# An antibody Fv against 8-oxo-dGTP diphosphatase

The starting design is an antibody Fv that rests loops from both of its chains, VH and VL, against a surface of helices, strands and loops on the 8-oxo-dGTP diphosphatase of Bacillota.

Starting design: VH: QVQLQESGPGLVKPSETLSLTCTVSGFSISDYQVHWVRQAPGKGLEWLGVIFGVGLTNYNTPFTSRLTISVDTSKNQFSLKLSSVTAADTAVYYCARADDNALDHWGQGTLVTVSS VL: EIVLTQSPDFQSVTPKEKVTITCRASQSVGLNLHWYQQKPDQSPKLLIKHADDLMSGIPSRFSGSGSGTDFTLTINSLEAEDAATYYCQQGNIAPWTFGQGTKLEIK

Target: MTQVVAALIWNKTRLMICQRPKNKARGLLWEFVGGKVEPGETKPQALIRECREELAITVCVGEQFMETTHSYPDMTIHLTLFSCTIKEGTPKLLEHNDLRWITPEEITGFSFCPADQPILKRIMEENKK

Backbone model:
Amino acid sequence: MTQVVAALIWNKTRLMICQRPKNKARGLLWEFVGGKVEPGETKPQALIRECREELAITVCVGEQFMETTHSYPDMTIHLTLFSCTIKEGTPKLLEHNDLRWITPEEITGFSFCPADQPILKRIMEENKK
Amino acid sequence: QVQLQESGPGLVKPSETLSLTCTVSGFSISDYQVHWVRQAPGKGLEWLGVIFGVGLTNYNTPFTSRLTISVDTSKNQFSLKLSSVTAADTAVYYCARADDNALDHWGQGTLVTVSS
Amino acid sequence: EIVLTQSPDFQSVTPKEKVTITCRASQSVGLNLHWYQQKPDQSPKLLIKHADDLMSGIPSRFSGSGSGTDFTLTINSLEAEDAATYYCQQGNIAPWTFGQGTKLEIK
Repeated sequence: MTQVVAALIWNKTRLMICQRPKNKARGLLWEFVGGKVEPGETKPQALIRECREELAITVCVGEQFMETTHSYPDMTIHLTLFSCTIKEGTPKLLEHNDLRWITPEEITGFSFCPADQPILKRIMEENKK
Repeated sequence: QVQLQESGPGLVKPSETLSLTCTVSGFSISDYQVHWVRQAPGKGLEWLGVIFGVGLTNYNTPFTSRLTISVDTSKNQFSLKLSSVTAADTAVYYCARADDNALDHWGQGTLVTVSS
Repeated sequence: EIVLTQSPDFQSVTPKEKVTITCRASQSVGLNLHWYQQKPDQSPKLLIKHADDLMSGIPSRFSGSGSGTDFTLTINSLEAEDAATYYCQQGNIAPWTFGQGTKLEIK
């Protein structure tokens, strides 16, 4: 089972979503920026590294928002999502096809990776109360 | 095999509620989205809205006050209700499954006529 | 809302000729542009997703191209069974929208 971390990055009332490149598994689906935890990394360390590699930003990693497990045909992942803010940098698309800042109400206008579905539900529930 | 099938009354009186059911099989409801699309006679395709398997919805702007889409996972069913119908709501109604932002499987469609 | 404009609205075509249908989006949809075929009294059928990905079971005479705002569906050698109405659809931003359709007839 592969350990994956991802960032729920907020700028005020908008959160960041990123579109996977066409040539990778689940291409052109939307996701939260992140990646695999490497040997010897903590989850926050992996997330900081992935945000630098993929978007050229440094994040402050906050509290764990949610974790979930999902089985794809090619792999089973354990996804841990952290609430984050940008400490330094302006996002650049180093790997992703596109990036958007959206309100929680806009979530259902995008097609996300299957693993994110429970996370989407919780984001919308917590921001409608 | 992935299948979707619409069902419901073919005739609805003006001002009443149009109610349709989409019965699905061959895929995990929680992993996919179901969309409702309609087509008035001789006209093009009109997107009505989407429901995720987890129950989240998004409706096309003209329908936000009249449309309700829901899911019953125990019955493998999605439902559409459109209130306060007029003759302009006469159409063939389709449910369709989304995969990768495209509608890869469609039901056969059901004609709903709004008439006195 | 993203408006998709197809051209032409209608075309009468001789078998074995090349047919080109265009779809222009009012704002960028990236690669999230899809093509459907609809024959009379039938449901739409997905031909091409993501601008150029031909669906399994669709004849190779169909192809797609484009990105952003300008997209093309090509039928390289038209067959009689290709007489249908063709729609483009964007799935990039809700509400999802369809083009107005292009009807192809065989002479």

Residues are numbered sequentially along each chain, and those marked VH or VL belong to the antibody. In CDR-H2, VH Phe52, Val54 and Leu56 cover a helical patch made of the target's Thr108, Gln117, Leu120, Lys121 and Met124. The first two VL loops meet target Lys22 and Leu28, while VL Ala94 in CDR-L3 shares a backbone hydrogen bond with target Gly109.

All structures and outcomes here are computational estimates, and none has been measured.

## VH Asn58Glu

What happens when an amide in CDR-H2 becomes a longer acid? The mutant comes out behind in the prediction. VH Asn58 lies against target Thr108 and hydrogen-bonds to it, whereas the glutamate version cannot be placed reliably on the target. Glutamate adds charge and lacks a side-chain hydrogen-bond donor, either of which may be unwelcome here. The start remains the working design.

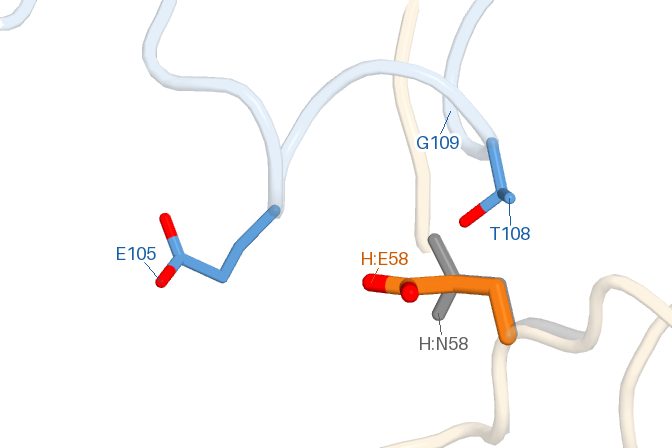
VH Asn58Glu laid onto the earlier pose near target Glu105, Thr108 and Gly109, with the old side chain gray, the new one orange and target residues blue. The close-ups each come from a single predicted structure, whose polar contacts are dashed; a bond that most other predictions lack is treated as absent in the text.

## VH Val50Asp

Can aspartate stand in for a valine earlier in that loop? It underperforms badly in silico and is dropped. VH Val50 only grazes target Thr108, and the mutant has no trustworthy pose, so contacts explain little. A charge here might disturb the packing that supports the loop.

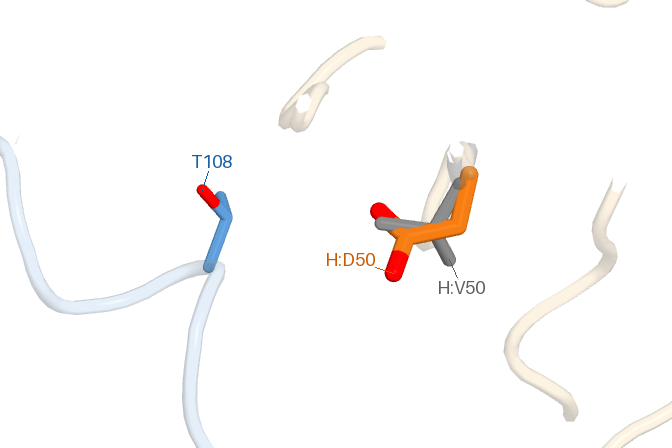
VH Val50Asp overlaid on the earlier pose beside target Thr108.

## VL Asp52Pro/Asp53Leu

What if two acids in CDR-L2 turn nonpolar? The prediction puts this mutant far behind, and both aspartates stay. Each forms a salt bridge with Lys22 in a target loop, which neither proline nor leucine can do, and the mutant's placement becomes uncertain. Lost charge pairing is a likely cause, though proline could also distort the loop.

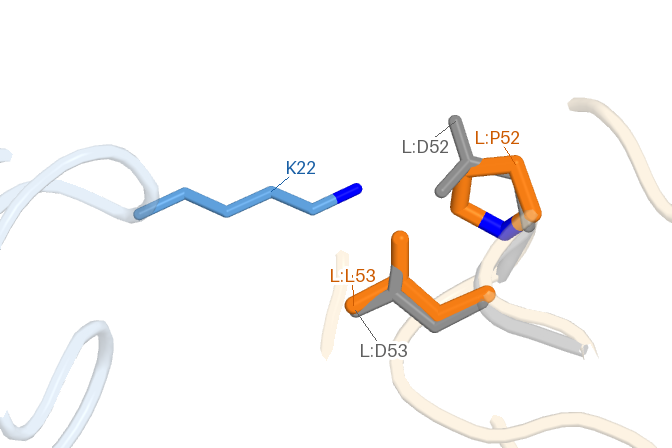
VL Asp52Pro/Asp53Leu superimposed on the earlier pose at target Lys22.

## VH Val54Asp

How does an acid fare in the middle of CDR-H2? It comes out far behind in the prediction and is set aside. VH Val54 rests against target Gln117 and Lys121, but with aspartate no dependable arrangement emerges. Although these target side chains end in polar groups, their stems are hydrocarbon, and they may offer a surface better suited to an uncharged partner.

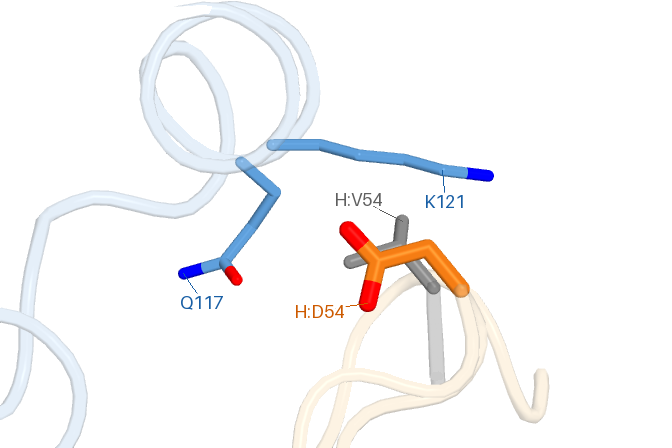
VH Val54Asp laid onto the earlier pose near target Gln117 and Lys121.

## VH Asp100Glu

Does one extra methylene in CDR-H3 matter? This mutant outperforms the start by a wide margin in silico and becomes the working design. VH Asp100 merely brushes target Leu29, while glutamate lies along target Arg26 and hydrogen-bonds to its backbone. The charge is unchanged, so longer reach is the probable advantage.

Elsewhere, VH Asp31 gains a hydrogen bond to target His70, the VH Val54 backbone gains one to target Lys121, and VL Asn32 meets target Leu28. The whole Fv may be settling more closely.

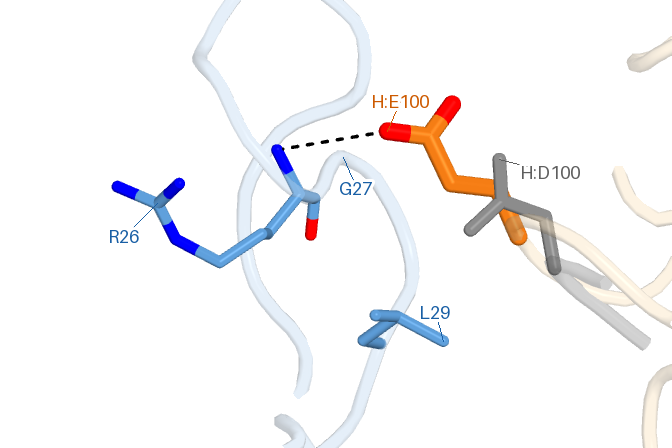
VH Asp100Glu with target Arg26, Gly27 and Leu29.

## VH Glu100Trp

What about a large aromatic at the same position? Tryptophan falls far behind in the prediction, so glutamate stays. Glutamate's contacts with target Arg26 give way to a complex that cannot be modelled with confidence. The indole may be too bulky for this loop, and it cannot accept a hydrogen bond as a carboxylate does.

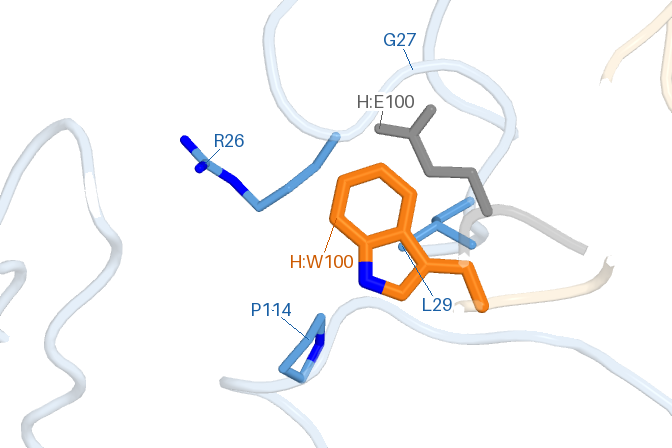
VH Glu100Trp with target Arg26, Gly27, Leu29 and Pro114.

## VL Asn32Val

How does a small hydrophobe compare with an amide in CDR-L1? Valine comes out ahead in the prediction and is carried forward. Both residues touch Leu28 on a target strand, and valine is plausibly the better match for that nonpolar side chain. The gain comes despite the loss of hydrogen bonds from VH Glu100 to the target Arg26 backbone and from VH Asn101 to target Ser111.

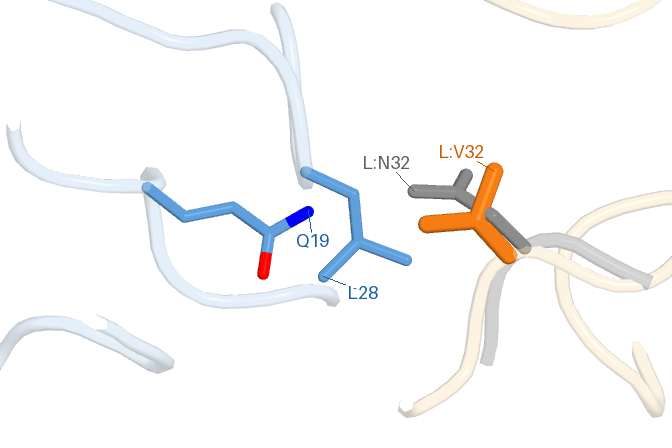
VL Asn32Val with target Gln19 and Leu28.

## VH Glu100Gly/VL Ala94Arg

What follows when CDR-H3 loses a side chain and CDR-L3 gains a long one? The mutant draws level in silico, leaving the working design unchanged. VH Glu100 sits against target Leu29, which glycine hardly reaches. VL Arg94 keeps alanine's contacts with target Gly109 and adds hydrogen bonds to target Ser111 and the backbones of Thr108 and Phe110, while VH Phe52 picks up target Leu120. Gains may offset a loss, but neither replacement is tested alone.

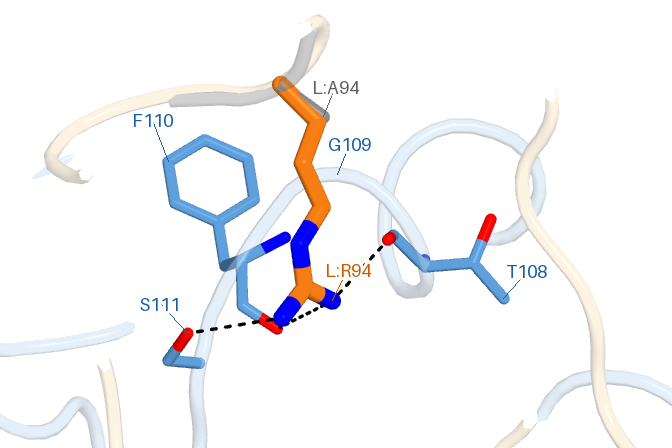
VL Ala94Arg with target Thr108, Gly109, Phe110 and Ser111.

## VH Gly53Pro/Val54Tyr

What do two neighboring rings do in CDR-H2? Together they outperform the working design in silico, and both are kept. VH Gly53 has no lasting contact, whereas proline leans on target Gln117. Tyrosine, replacing a valine that touches target Gln117 and Lys121, covers Gln117 and Pro118 and bonds to Lys121 through its backbone. Proline may steady the loop while tyrosine spreads over the helix, but the credit cannot be divided.

VH Asn58 also gains a hydrogen bond to the backbone of target Thr108, and VH Glu100 bonds to the backbones of target Arg26 and Gly27. VH Thr57 loses its backbone bond to target Thr108.

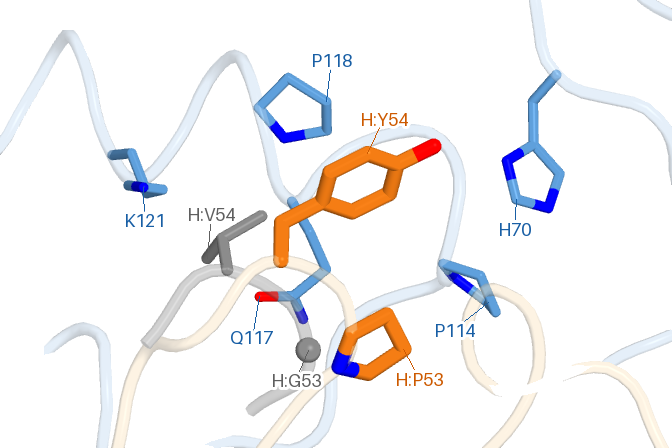
VH Gly53Pro/Val54Tyr with target His70, Pro114, Gln117, Pro118 and Lys121.

## VH Tyr54His

Does the kind of ring matter? Histidine ties with tyrosine in the prediction, and tyrosine stays. The contacts with target Gln117, Pro118 and Lys121 persist, and VL Ile93 newly touches target Arg100. Either flat ring seems able to cover this helix, which suggests that the hydroxyl is dispensable.

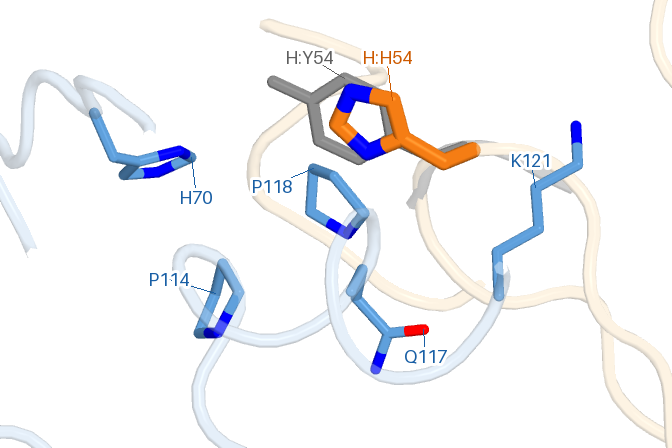
VH Tyr54His with target Gln117, Pro118 and Lys121.

## VH Gln33Asn

What if an amide in CDR-H1 is shortened by one carbon? The mutant underperforms in silico and is not kept. VH Gln33 hydrogen-bonds to Ser111 in a target loop, while asparagine makes no consistent contact, presumably because it falls short. A new contact between VL Leu31 and target Leu28 apparently does not compensate.

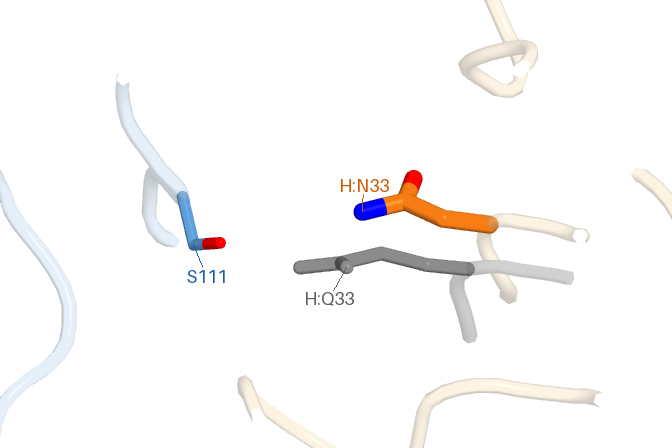
VH Gln33Asn with target Ser111.

## VH Gln33Met/VL Asp52Gly

How does methionine do there, paired with glycine in CDR-L2? The pair comes out behind in the prediction and is dropped. The hydrogen bond to target Ser111 and the VL Asp52 salt bridge to target Lys22 both dwindle to glancing contacts, and either loss could be responsible.

The VL His50 backbone gains a bond to target Lys22. However, VH Asp31 loses its bond to target His70, VH Glu100 loses its bond to the target Arg26 backbone, and VH Phe52 leaves target Gln117.

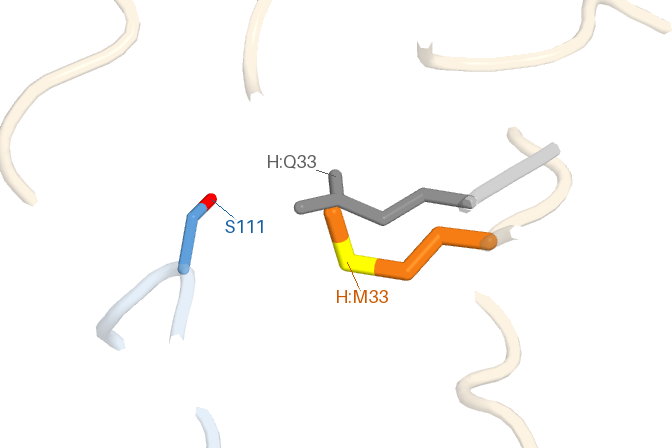
VH Gln33Met with target Ser111.

## VH Gln33Glu/VL Asn92Leu

And glutamate there, with leucine in CDR-L3? The prediction is about even, so neither is adopted. Glutamate has glutamine's length and keeps the bond to target Ser111, consistent with a need for reach and a polar tip. Leucine trades asparagine's hydrogen bond to target Gln19 for faint contacts nearby. VH Asn101 leaves target Leu29 and bonds to the Leu28 backbone, while VL Trp96 loses touch with target Gly109 and Phe110.

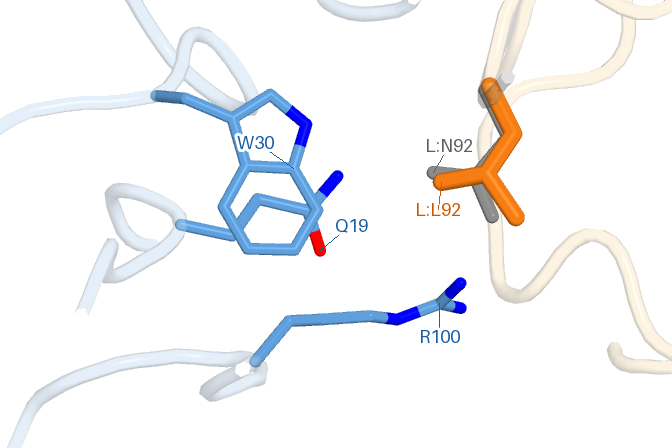
VL Asn92Leu with target Gln19, Trp30 and Arg100.

## VH Asp31Tyr

What comes of exchanging an acid for an aromatic in CDR-H1? The mutant keeps pace in silico, and aspartate remains. A hydrogen bond to target His70 is replaced by ring contacts with target Tyr72, Pro73 and Pro114, while VH Glu100 parts from target Leu29. The two ways of engaging this region appear to be worth about the same.

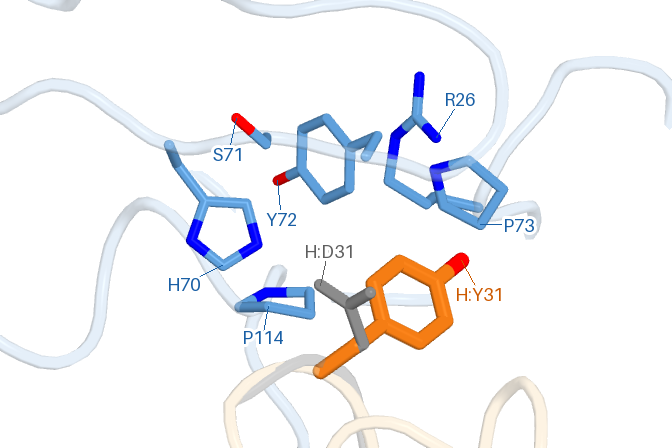
VH Asp31Tyr with target His70, Tyr72, Pro73 and Pro114.

## VH Thr57Glu

Does a charge in place of this CDR-H2 threonine change anything? It comes out level in the prediction, and threonine stays. VH Thr57 skims target Thr108, whereas glutamate hydrogen-bonds to it through the backbone. That bond does not use the side chain, which may explain the indifference.

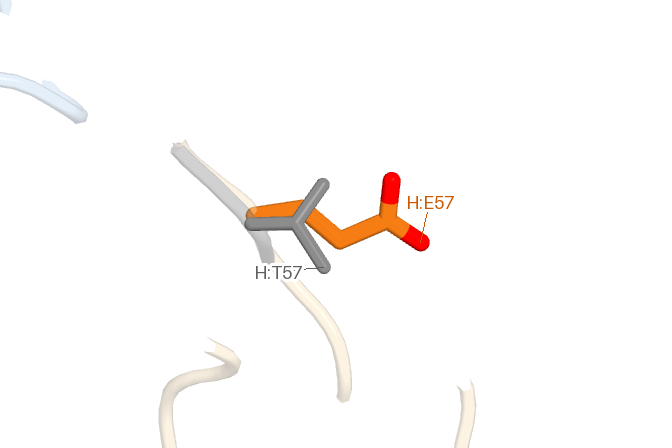
VH Thr57Glu, with no target residue close enough to draw.

## VL Asn92Asp

What if the CDR-L3 amide becomes an acid of the same size? The two perform alike in silico, and the working design stands. A hydrogen bond to target Gln19 gives way to a salt bridge with target Arg100. Since the leucine-containing mutant also draws level, this position seems tolerant.

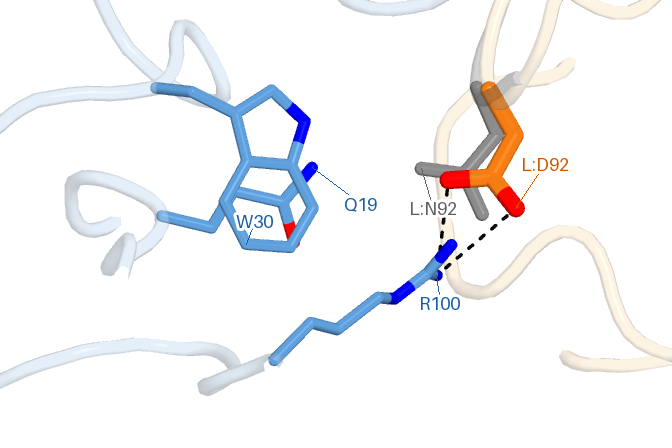
VL Asn92Asp with target Gln19, Trp30 and Arg100.

## The resulting design and what the target wants

The best design carries VH Gly53Pro/Val54Tyr/Asp100Glu and VL Asn32Val. It comes out far ahead of the start in the prediction, with a confidently modelled interface.

Final design: VH: QVQLQESGPGLVKPSETLSLTCTVSGFSISDYQVHWVRQAPGKGLEWLGVIFPYGLTNYNTPFTSRLTISVDTSKNQFSLKLSSVTAADTAVYYCARADENALDHWGQGTLVTVSS VL: EIVLTQSPDFQSVTPKEKVTITCRASQSVGLVLHWYQQKPDQSPKLLIKHADDLMSGIPSRFSGSGSGTDFTLTINSLEAEDAATYYCQQGNIAPWTFGQGTKLEIK

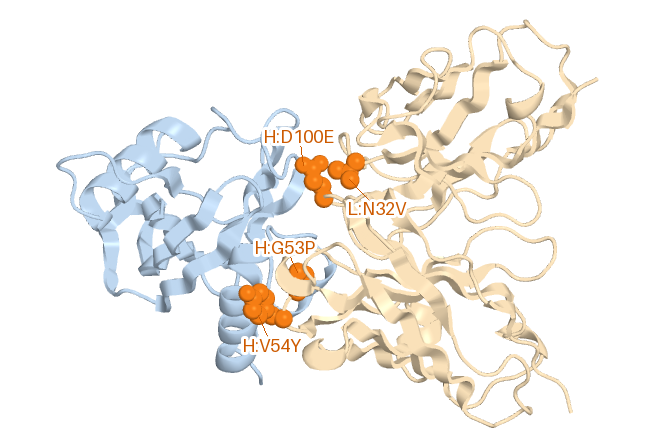
The whole final complex, with the target pale blue, the antibody pale orange and side chains that differ from the start as orange spheres.

On the target's helical patch, the predictions favor rings and nonpolar side chains: VH Phe52 and Leu56, and Pro53 together with tyrosine or histidine at VH 54. Beside them, they prefer asparagine at VH 58 for target Thr108. A small hydrophobe at VL 32 suits target Leu28.

On the target's loops, they favor polar groups with enough reach. Glutamate at VH 100 meets the backbone of target Arg26 and Gly27, although glycine is tolerated there alongside VL Arg94. Glutamine, or perhaps glutamate, at VH 33 reaches target Ser111, and acids at VL 52 and 53 pair with target Lys22. VH 31, VH 57 and VL 92 leave room for variation.

The predictions argue against aspartate at VH 50 or 54, glutamate at VH 58, tryptophan at VH 100, a shorter amide at VH 33, and combinations that strip target Lys22 of its acidic partners.